Scientist: Which surface does this 94-residue minibinder cover on EthD, the ethyl tert-butyl ether degradation protein from Sphingomonadaceae?

The target is: MLCITAIYPNEPGSRFDAGYYQMSHARTAQALLAPHGLKAIRTTIGAAALDGSPPPFWAVSEMHFTSRAAFDAGIAAEGATLFADIPNYTNVTPILQVSKLAAAHGTVLNDHAVEV

The starting binder is: NRYVREGMRLLRRVSHFYRRFVRALEEGDKRDVLKYLLAWQRAFAAFKRYLERNSHHFPPNTRALFNFLADVFERLEDEDERRAIEELSRDRRR

Colleague: A largely nonpolar helical patch, rich in alanines, with a neighbouring loop and strand. The binder's first helix lies over target Ala76, Ala77 and Ala80, while its third runs from target Thr93 past Phe83 to Asp72. Every structure and binding verdict here comes from computation rather than measurement.

Scientist: With the starting binder as the current lead, what verdict would you give p.Arg19Pro?

Colleague: Very unfavourable; predicted binding drops sharply. Proline still touches target Ala77 but loses arginine's hydrogen bond to its backbone, and binder Tyr18 also leaves that alanine. Lacking an amide hydrogen, proline probably distorts the first helix.

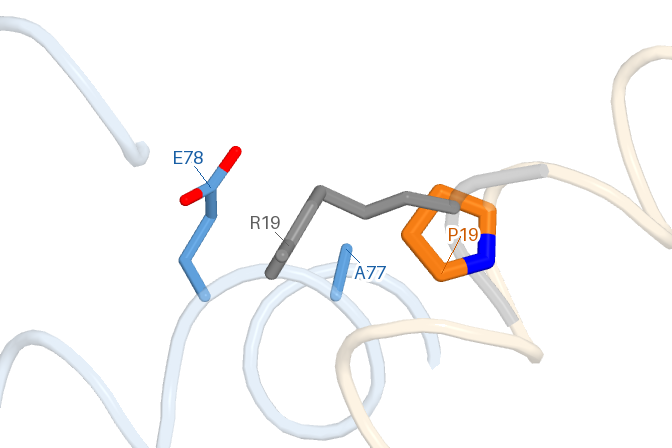
The p.Arg19Pro substitution, with the old side chain gray, the new one orange, and target Ala77 and Glu78 blue. Throughout, dashed lines are the polar contacts of just the one model drawn; the description keeps to bonds found in a majority of the models.

Scientist: Is p.Ser15Asp with p.Tyr18Gln an upgrade over the current lead?

Colleague: No, a large predicted downgrade, with no reliable placement of the binder. Binder Ser15 normally hydrogen-bonds to the backbone of target Ala76, and Tyr18 covers target Ala73, Ala76 and Ala77. Adding charge and removing a ring may both suit these alanines poorly, but their effects can't be separated.

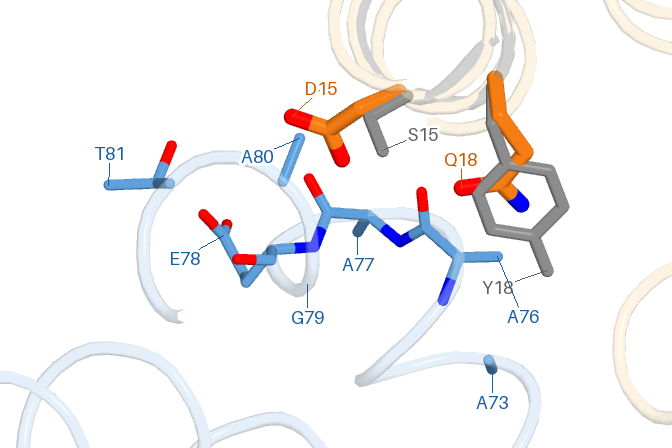
The p.Ser15Asp and p.Tyr18Gln variant laid onto the earlier pose, near target Ala73, Ala76 and Ala77.

Scientist: Is p.Val72Tyr an upgrade or a downgrade?

Colleague: A severe downgrade in the predictions. Valine fits against target Asp72 and Ile75, whereas tyrosine yields no trustworthy binding arrangement. The ring is probably too bulky here.

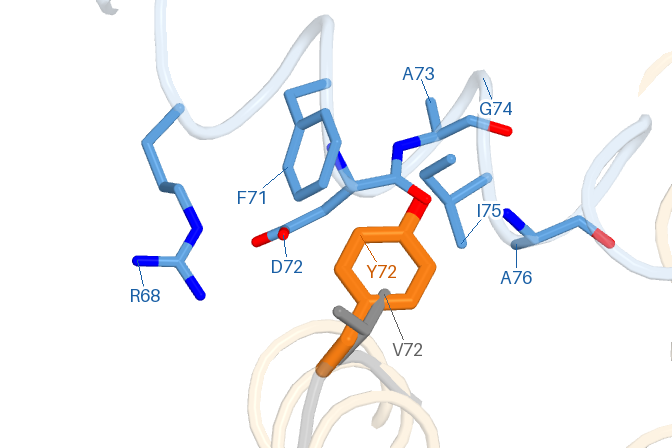
The p.Val72Tyr variant laid onto the earlier pose, near target Asp72 and Ile75.

Scientist: Does binding survive p.Thr62Ser with p.Arg75Trp intact?

Colleague: No, it is predicted to weaken greatly. Serine doesn't keep threonine's hydrogen bond to target Thr93, and tryptophan merely rests on target Asp72, where arginine forms a salt bridge. Contacts along the binder's first helix shift too. Either substitution could be responsible.

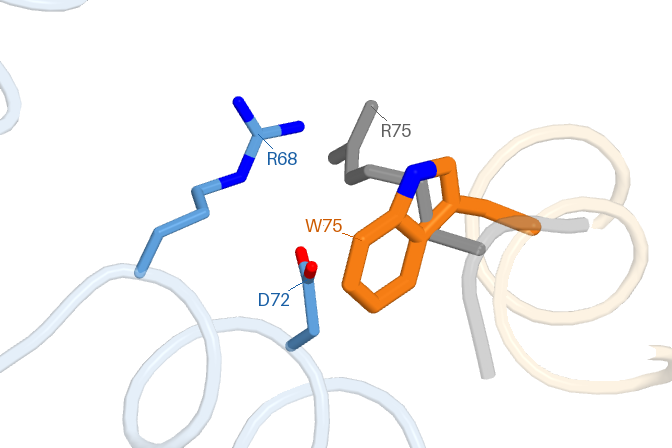
The p.Arg75Trp substitution beside target Arg68 and Asp72.

Scientist: Assess whether p.Phe68Ser with p.Leu69Lys damages binding.

Colleague: It does; modelled binding suffers. The original pair covers target Phe71, Leu96 and Phe83. The variant sits differently, with serine against target Leu32 and lysine making hydrogen bonds to target Ser24 and Thr28 and a salt bridge to Asp85. These polar links apparently can't replace the hydrophobic packing.

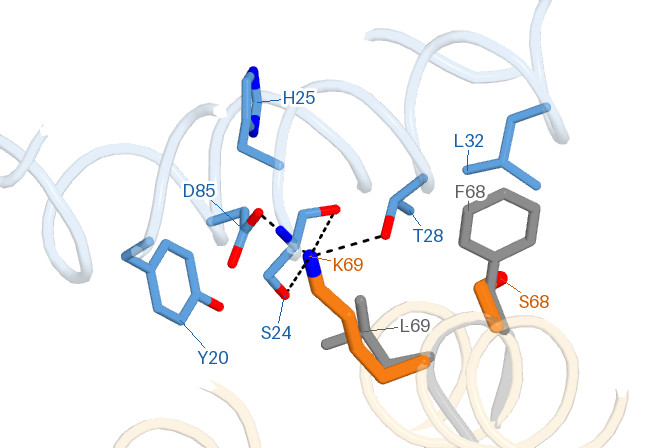
The p.Phe68Ser and p.Leu69Lys substitutions near target Ser24, Thr28, Leu32 and Asp85, with the old binder laid onto the new pose.

Scientist: What is your verdict on p.Asn61Tyr?

Colleague: Neutral; predicted binding is flat. Both side chains lean on target Thr93, so the ring finds no new partner. Binder Arg12 loses target Ala80, and binder Leu65 loses Thr93, without evident net cost.

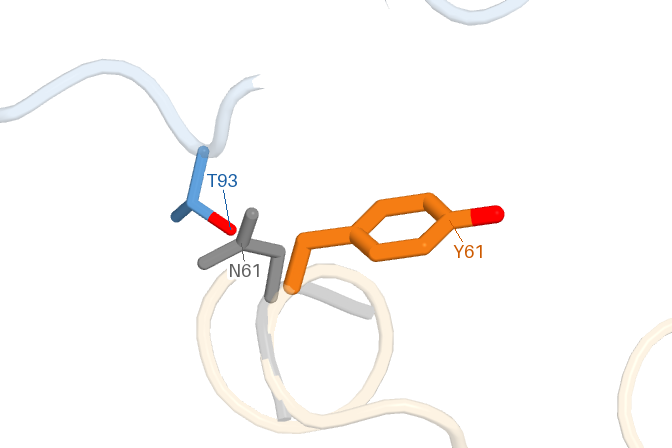
The p.Asn61Tyr substitution at target Thr93, with the old binder laid onto the new pose.

Scientist: Is p.Asn61Leu an upgrade over the current lead?

Colleague: Yes, a predicted upgrade. Where asparagine meets only target Thr93, leucine also reaches Ile86, Pro87 and Asn91. Binder Leu65 trades target Thr93 for Ile86, and binder Leu69 gains target Gly79. A branched nonpolar side chain seems to suit this junction of helix and loop. The substitution carries forward.

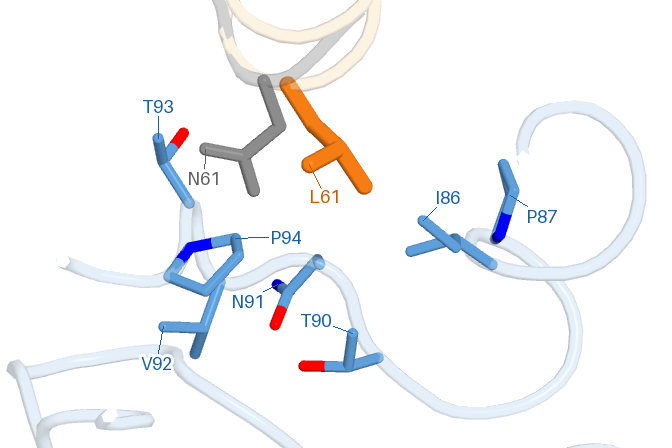
The p.Asn61Leu substitution among target Ile86, Pro87, Asn91 and Thr93, with the old binder laid onto the new pose.

Scientist: Is p.Leu69Phe an upgrade or a downgrade?

Colleague: Neither; a sideways move in computed binding. Phenylalanine keeps leucine's contacts with target Gly79 and Phe83 and adds Ile75 and Ala80, while binder Leu61 slips off target Pro87. The wider reach brings no net benefit, so the current lead stays.

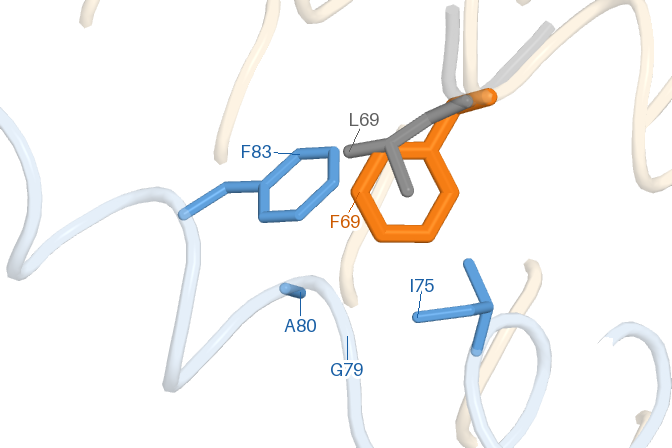
The p.Leu69Phe substitution against target Ile75, Gly79, Ala80 and Phe83.

Scientist: Does binding survive p.Arg19Leu together with p.Leu69Tyr?

Colleague: No, predicted binding weakens badly. Leucine gives up the hydrogen bond to target Ala77, and binder Tyr18 loses target Ala73 and Ala77. The new tyrosine keeps target Gly79 and Phe83 and hydrogen-bonds to the backbone of Ile75 and Ala76. Accommodating it might displace the first helix, though this step isolates neither substitution.

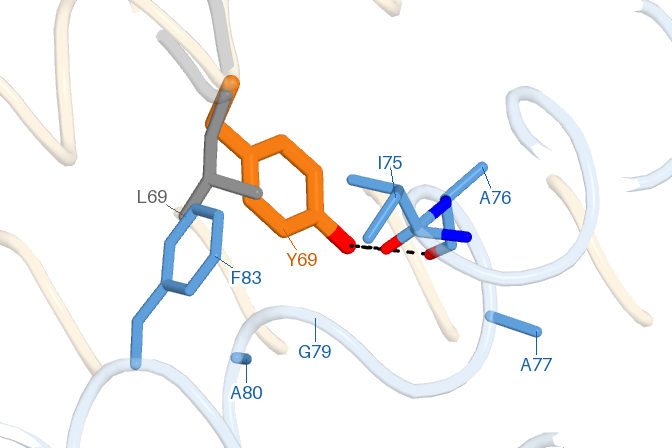
The p.Leu69Tyr substitution near target Ile75, Ala76, Gly79 and Phe83.

Scientist: Assess whether p.Val72Phe damages binding.

Colleague: It does; expected binding falls. The ring adds target Phe71 to valine's partners, Asp72 and Ile75, but binder Phe68 loses that same Phe71. The two binder rings may compete for space.

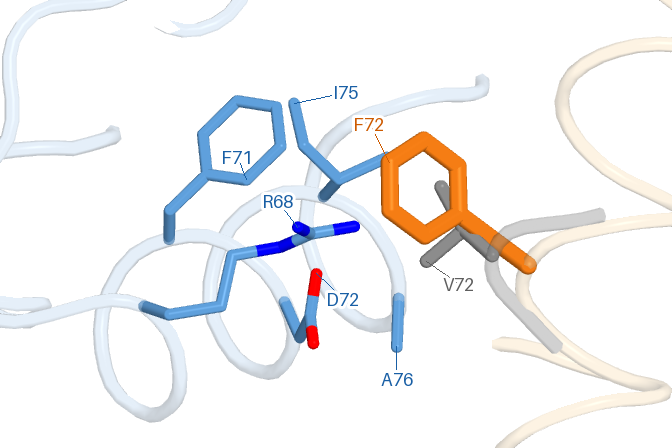
The p.Val72Phe substitution beside target Phe71, Asp72 and Ile75.

Scientist: What verdict would you give p.Leu69Ala?

Colleague: Favourable; predicted binding goes up. Alanine lets go of target Gly79 but retains Phe83, and binder Phe68 gains target Ile75. A smaller side chain may let the helix settle more comfortably. Ala69 joins Leu61 in the current lead.

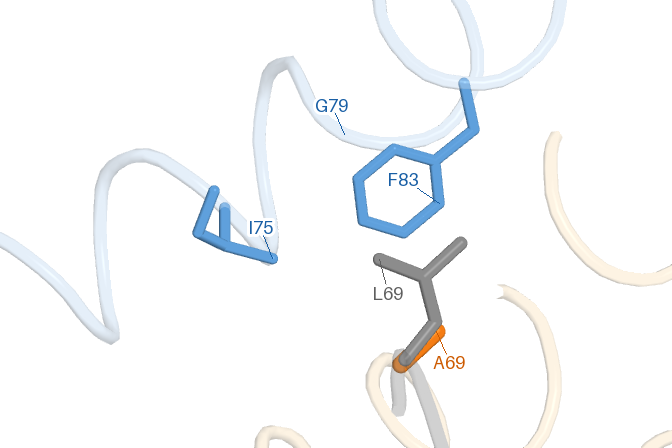
The p.Leu69Ala substitution facing target Ile75, Gly79 and Phe83.

Scientist: Is p.Val72Ile with p.Phe73Tyr an upgrade on that?

Colleague: No, a predicted sideways move, and neither is kept. Isoleucine adds target Ala76 to valine's contacts. Tyrosine touches that alanine as phenylalanine does, and also hydrogen-bonds to its backbone. Binder Phe68 loses target Ile75, perhaps offsetting those gains.

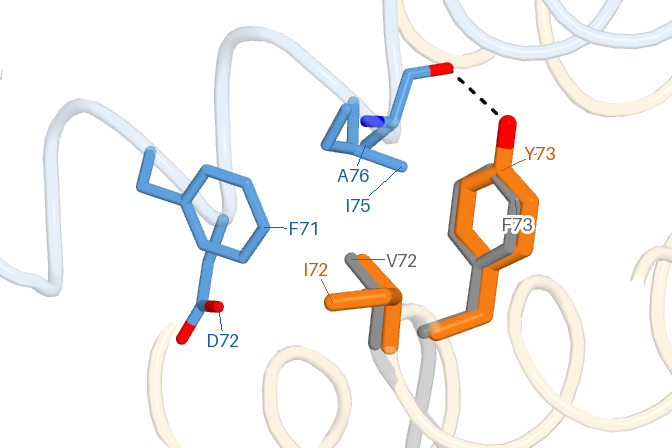
The p.Val72Ile and p.Phe73Tyr substitutions near target Asp72, Ile75 and Ala76.

Scientist: Is p.Arg75Ser an upgrade or a downgrade?

Colleague: Neither; modelled binding is level, and arginine stays. Serine only grazes target Asp72, so the salt bridge goes, but so does a positive charge close to target Arg68. Lost attraction and relieved repulsion may roughly cancel.

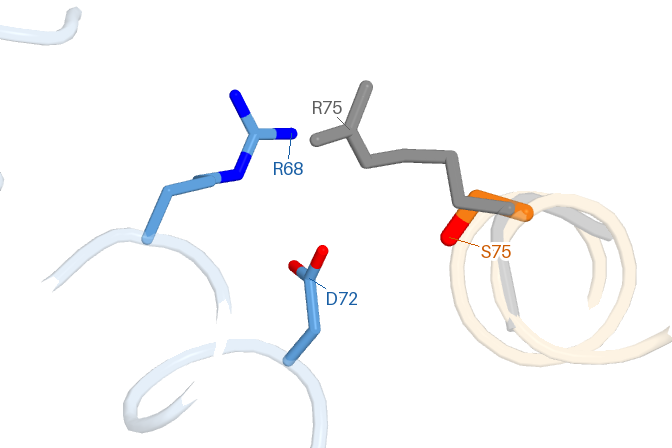
The p.Arg75Ser substitution beside target Arg68 and Asp72.

Scientist: Does binding survive p.Ala69Trp intact?

Colleague: No, it is predicted to weaken sharply. Alanine touches just target Phe83, while tryptophan also spreads over Ile75, Ala76, Gly79 and Ala80. Those added contacts don't explain the loss, though so large a ring may crowd the facing helices.

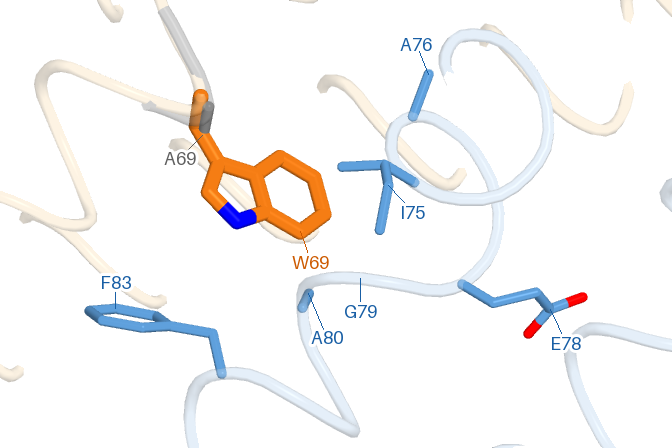
The p.Ala69Trp substitution against target Ile75, Ala76, Gly79, Ala80 and Phe83.

Scientist: Assess whether p.Trp40Lys with p.Ala64Phe damages binding.

Colleague: It doesn't; predicted binding improves. Binder position 40, on the second helix, has no lasting target contact with either side chain. At 64, alanine hardly reaches target Thr93, whereas phenylalanine lies across Thr93, Pro94 and Leu96. Binder Val72 also gains target Ala76, while Phe68 loses target Ile75. The new ring is the likelier cause, but no variant separates the two, and both carry forward.

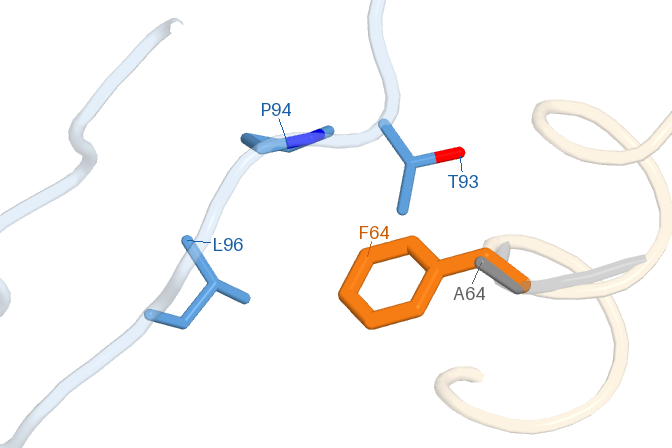
The p.Ala64Phe substitution over target Thr93, Pro94 and Leu96.

Scientist: What is the verdict on p.Val72Met?

Colleague: Unfavourable; computed binding goes down. Methionine keeps target Asp72 and Ile75 but loses Ala76, although binder Leu61 picks up target Thr90. A long, flexible chain seems to fit less well than a compact, branched one.

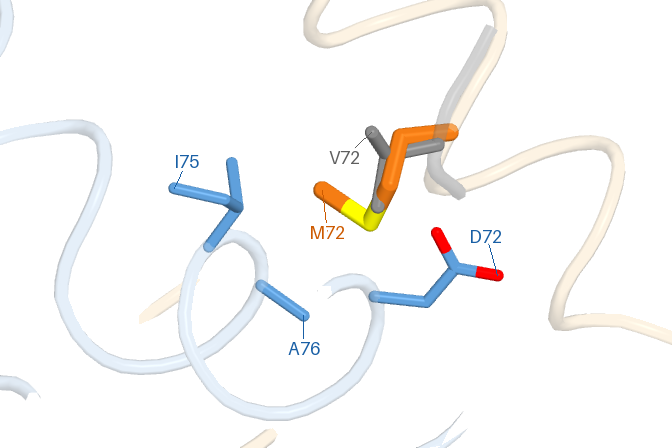
The p.Val72Met substitution near target Asp72, Ile75 and Ala76.

Scientist: Is p.Leu11Val an upgrade over the current lead?

Colleague: No, the prediction is a sideways move, so leucine stays. It rests on target Ala80, which the shorter valine only brushes, suggesting that this contact contributes little.

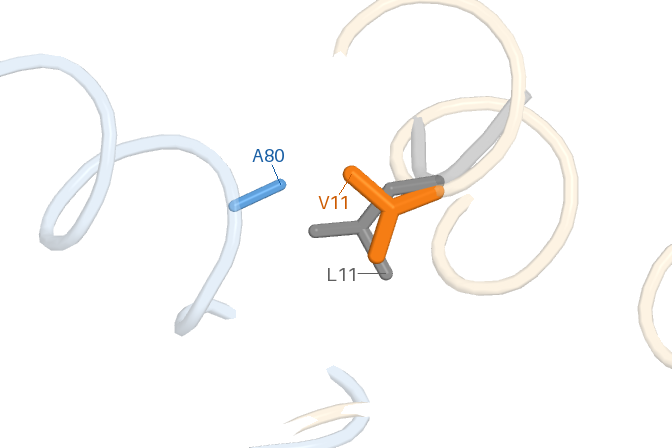
The p.Leu11Val substitution opposite target Ala80.

Scientist: Is p.Arg19Met an upgrade or a downgrade?

Colleague: Neither; expected binding holds, and the current lead is unchanged. Methionine touches target Ala77 without arginine's hydrogen bond, and binder Tyr18 loses target Ala73. That bond therefore looks dispensable, consistent with proline doing its harm through the helix backbone.

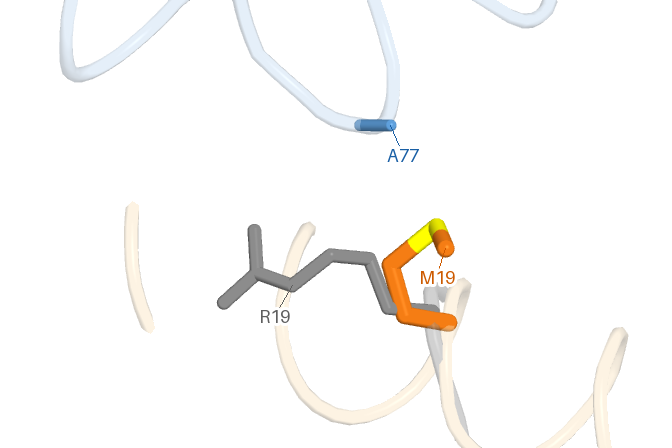
The p.Arg19Met substitution beside target Ala77.

Scientist: Does binding survive p.Leu61Tyr intact?

Colleague: No, predicted binding weakens. Tyrosine keeps target Pro87 and meets Thr93, with a backbone hydrogen bond, but abandons Ile86 and Asn91. Target Phe83 also loses binder Ala69 while gaining binder Leu11. Leucine's fit seems worth more than the added bond.

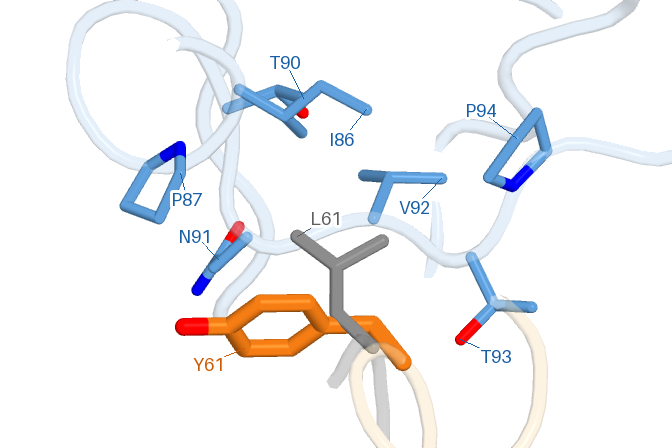
The p.Leu61Tyr substitution among target Ile86, Pro87, Asn91 and Thr93.

Scientist: Which design is best overall?

Colleague: The one carrying p.Trp40Lys, p.Asn61Leu, p.Ala64Phe and p.Leu69Ala. It is predicted to bind far better than the start, with a confidently modelled interface.

Its sequence is: NRYVREGMRLLRRVSHFYRRFVRALEEGDKRDVLKYLLAKQRAFAAFKRYLERNSHHFPPLTRFLFNFAADVFERLEDEDERRAIEELSRDRRR

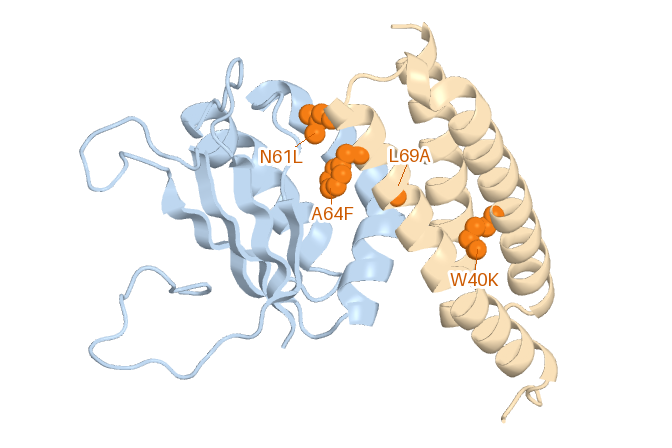
The whole final complex, with the target pale blue, the binder pale orange, and side chains that differ from the start as orange spheres.

Scientist: So what does this target want from a binder?

Colleague: The predictions favor nonpolar side chains sized to each site along the binder's third helix. That means leucine at 61 against target Ile86 and Pro87, and leucine at 65 against target Phe83 and Ile86. Phenylalanine at 68 covers target Phe71, Phe83 and Leu96, and another at 64, seen only alongside binder Lys40, covers the target's loop and strand. Position 69 does best with alanine, though phenylalanine matches leucine there, and 72 suits compact valine or perhaps isoleucine.

On the first helix, the favored design keeps Ser15 and Tyr18 against the target's alanines, while binder positions 11 and 19 allow some variation, as does 75 on the third. The predictions argue against proline at 19, tryptophan at 69, aromatic residues or methionine at 72, and making 68 and 69 polar together. Extra contacts alone don't ensure better predicted binding; the side chain also has to fit.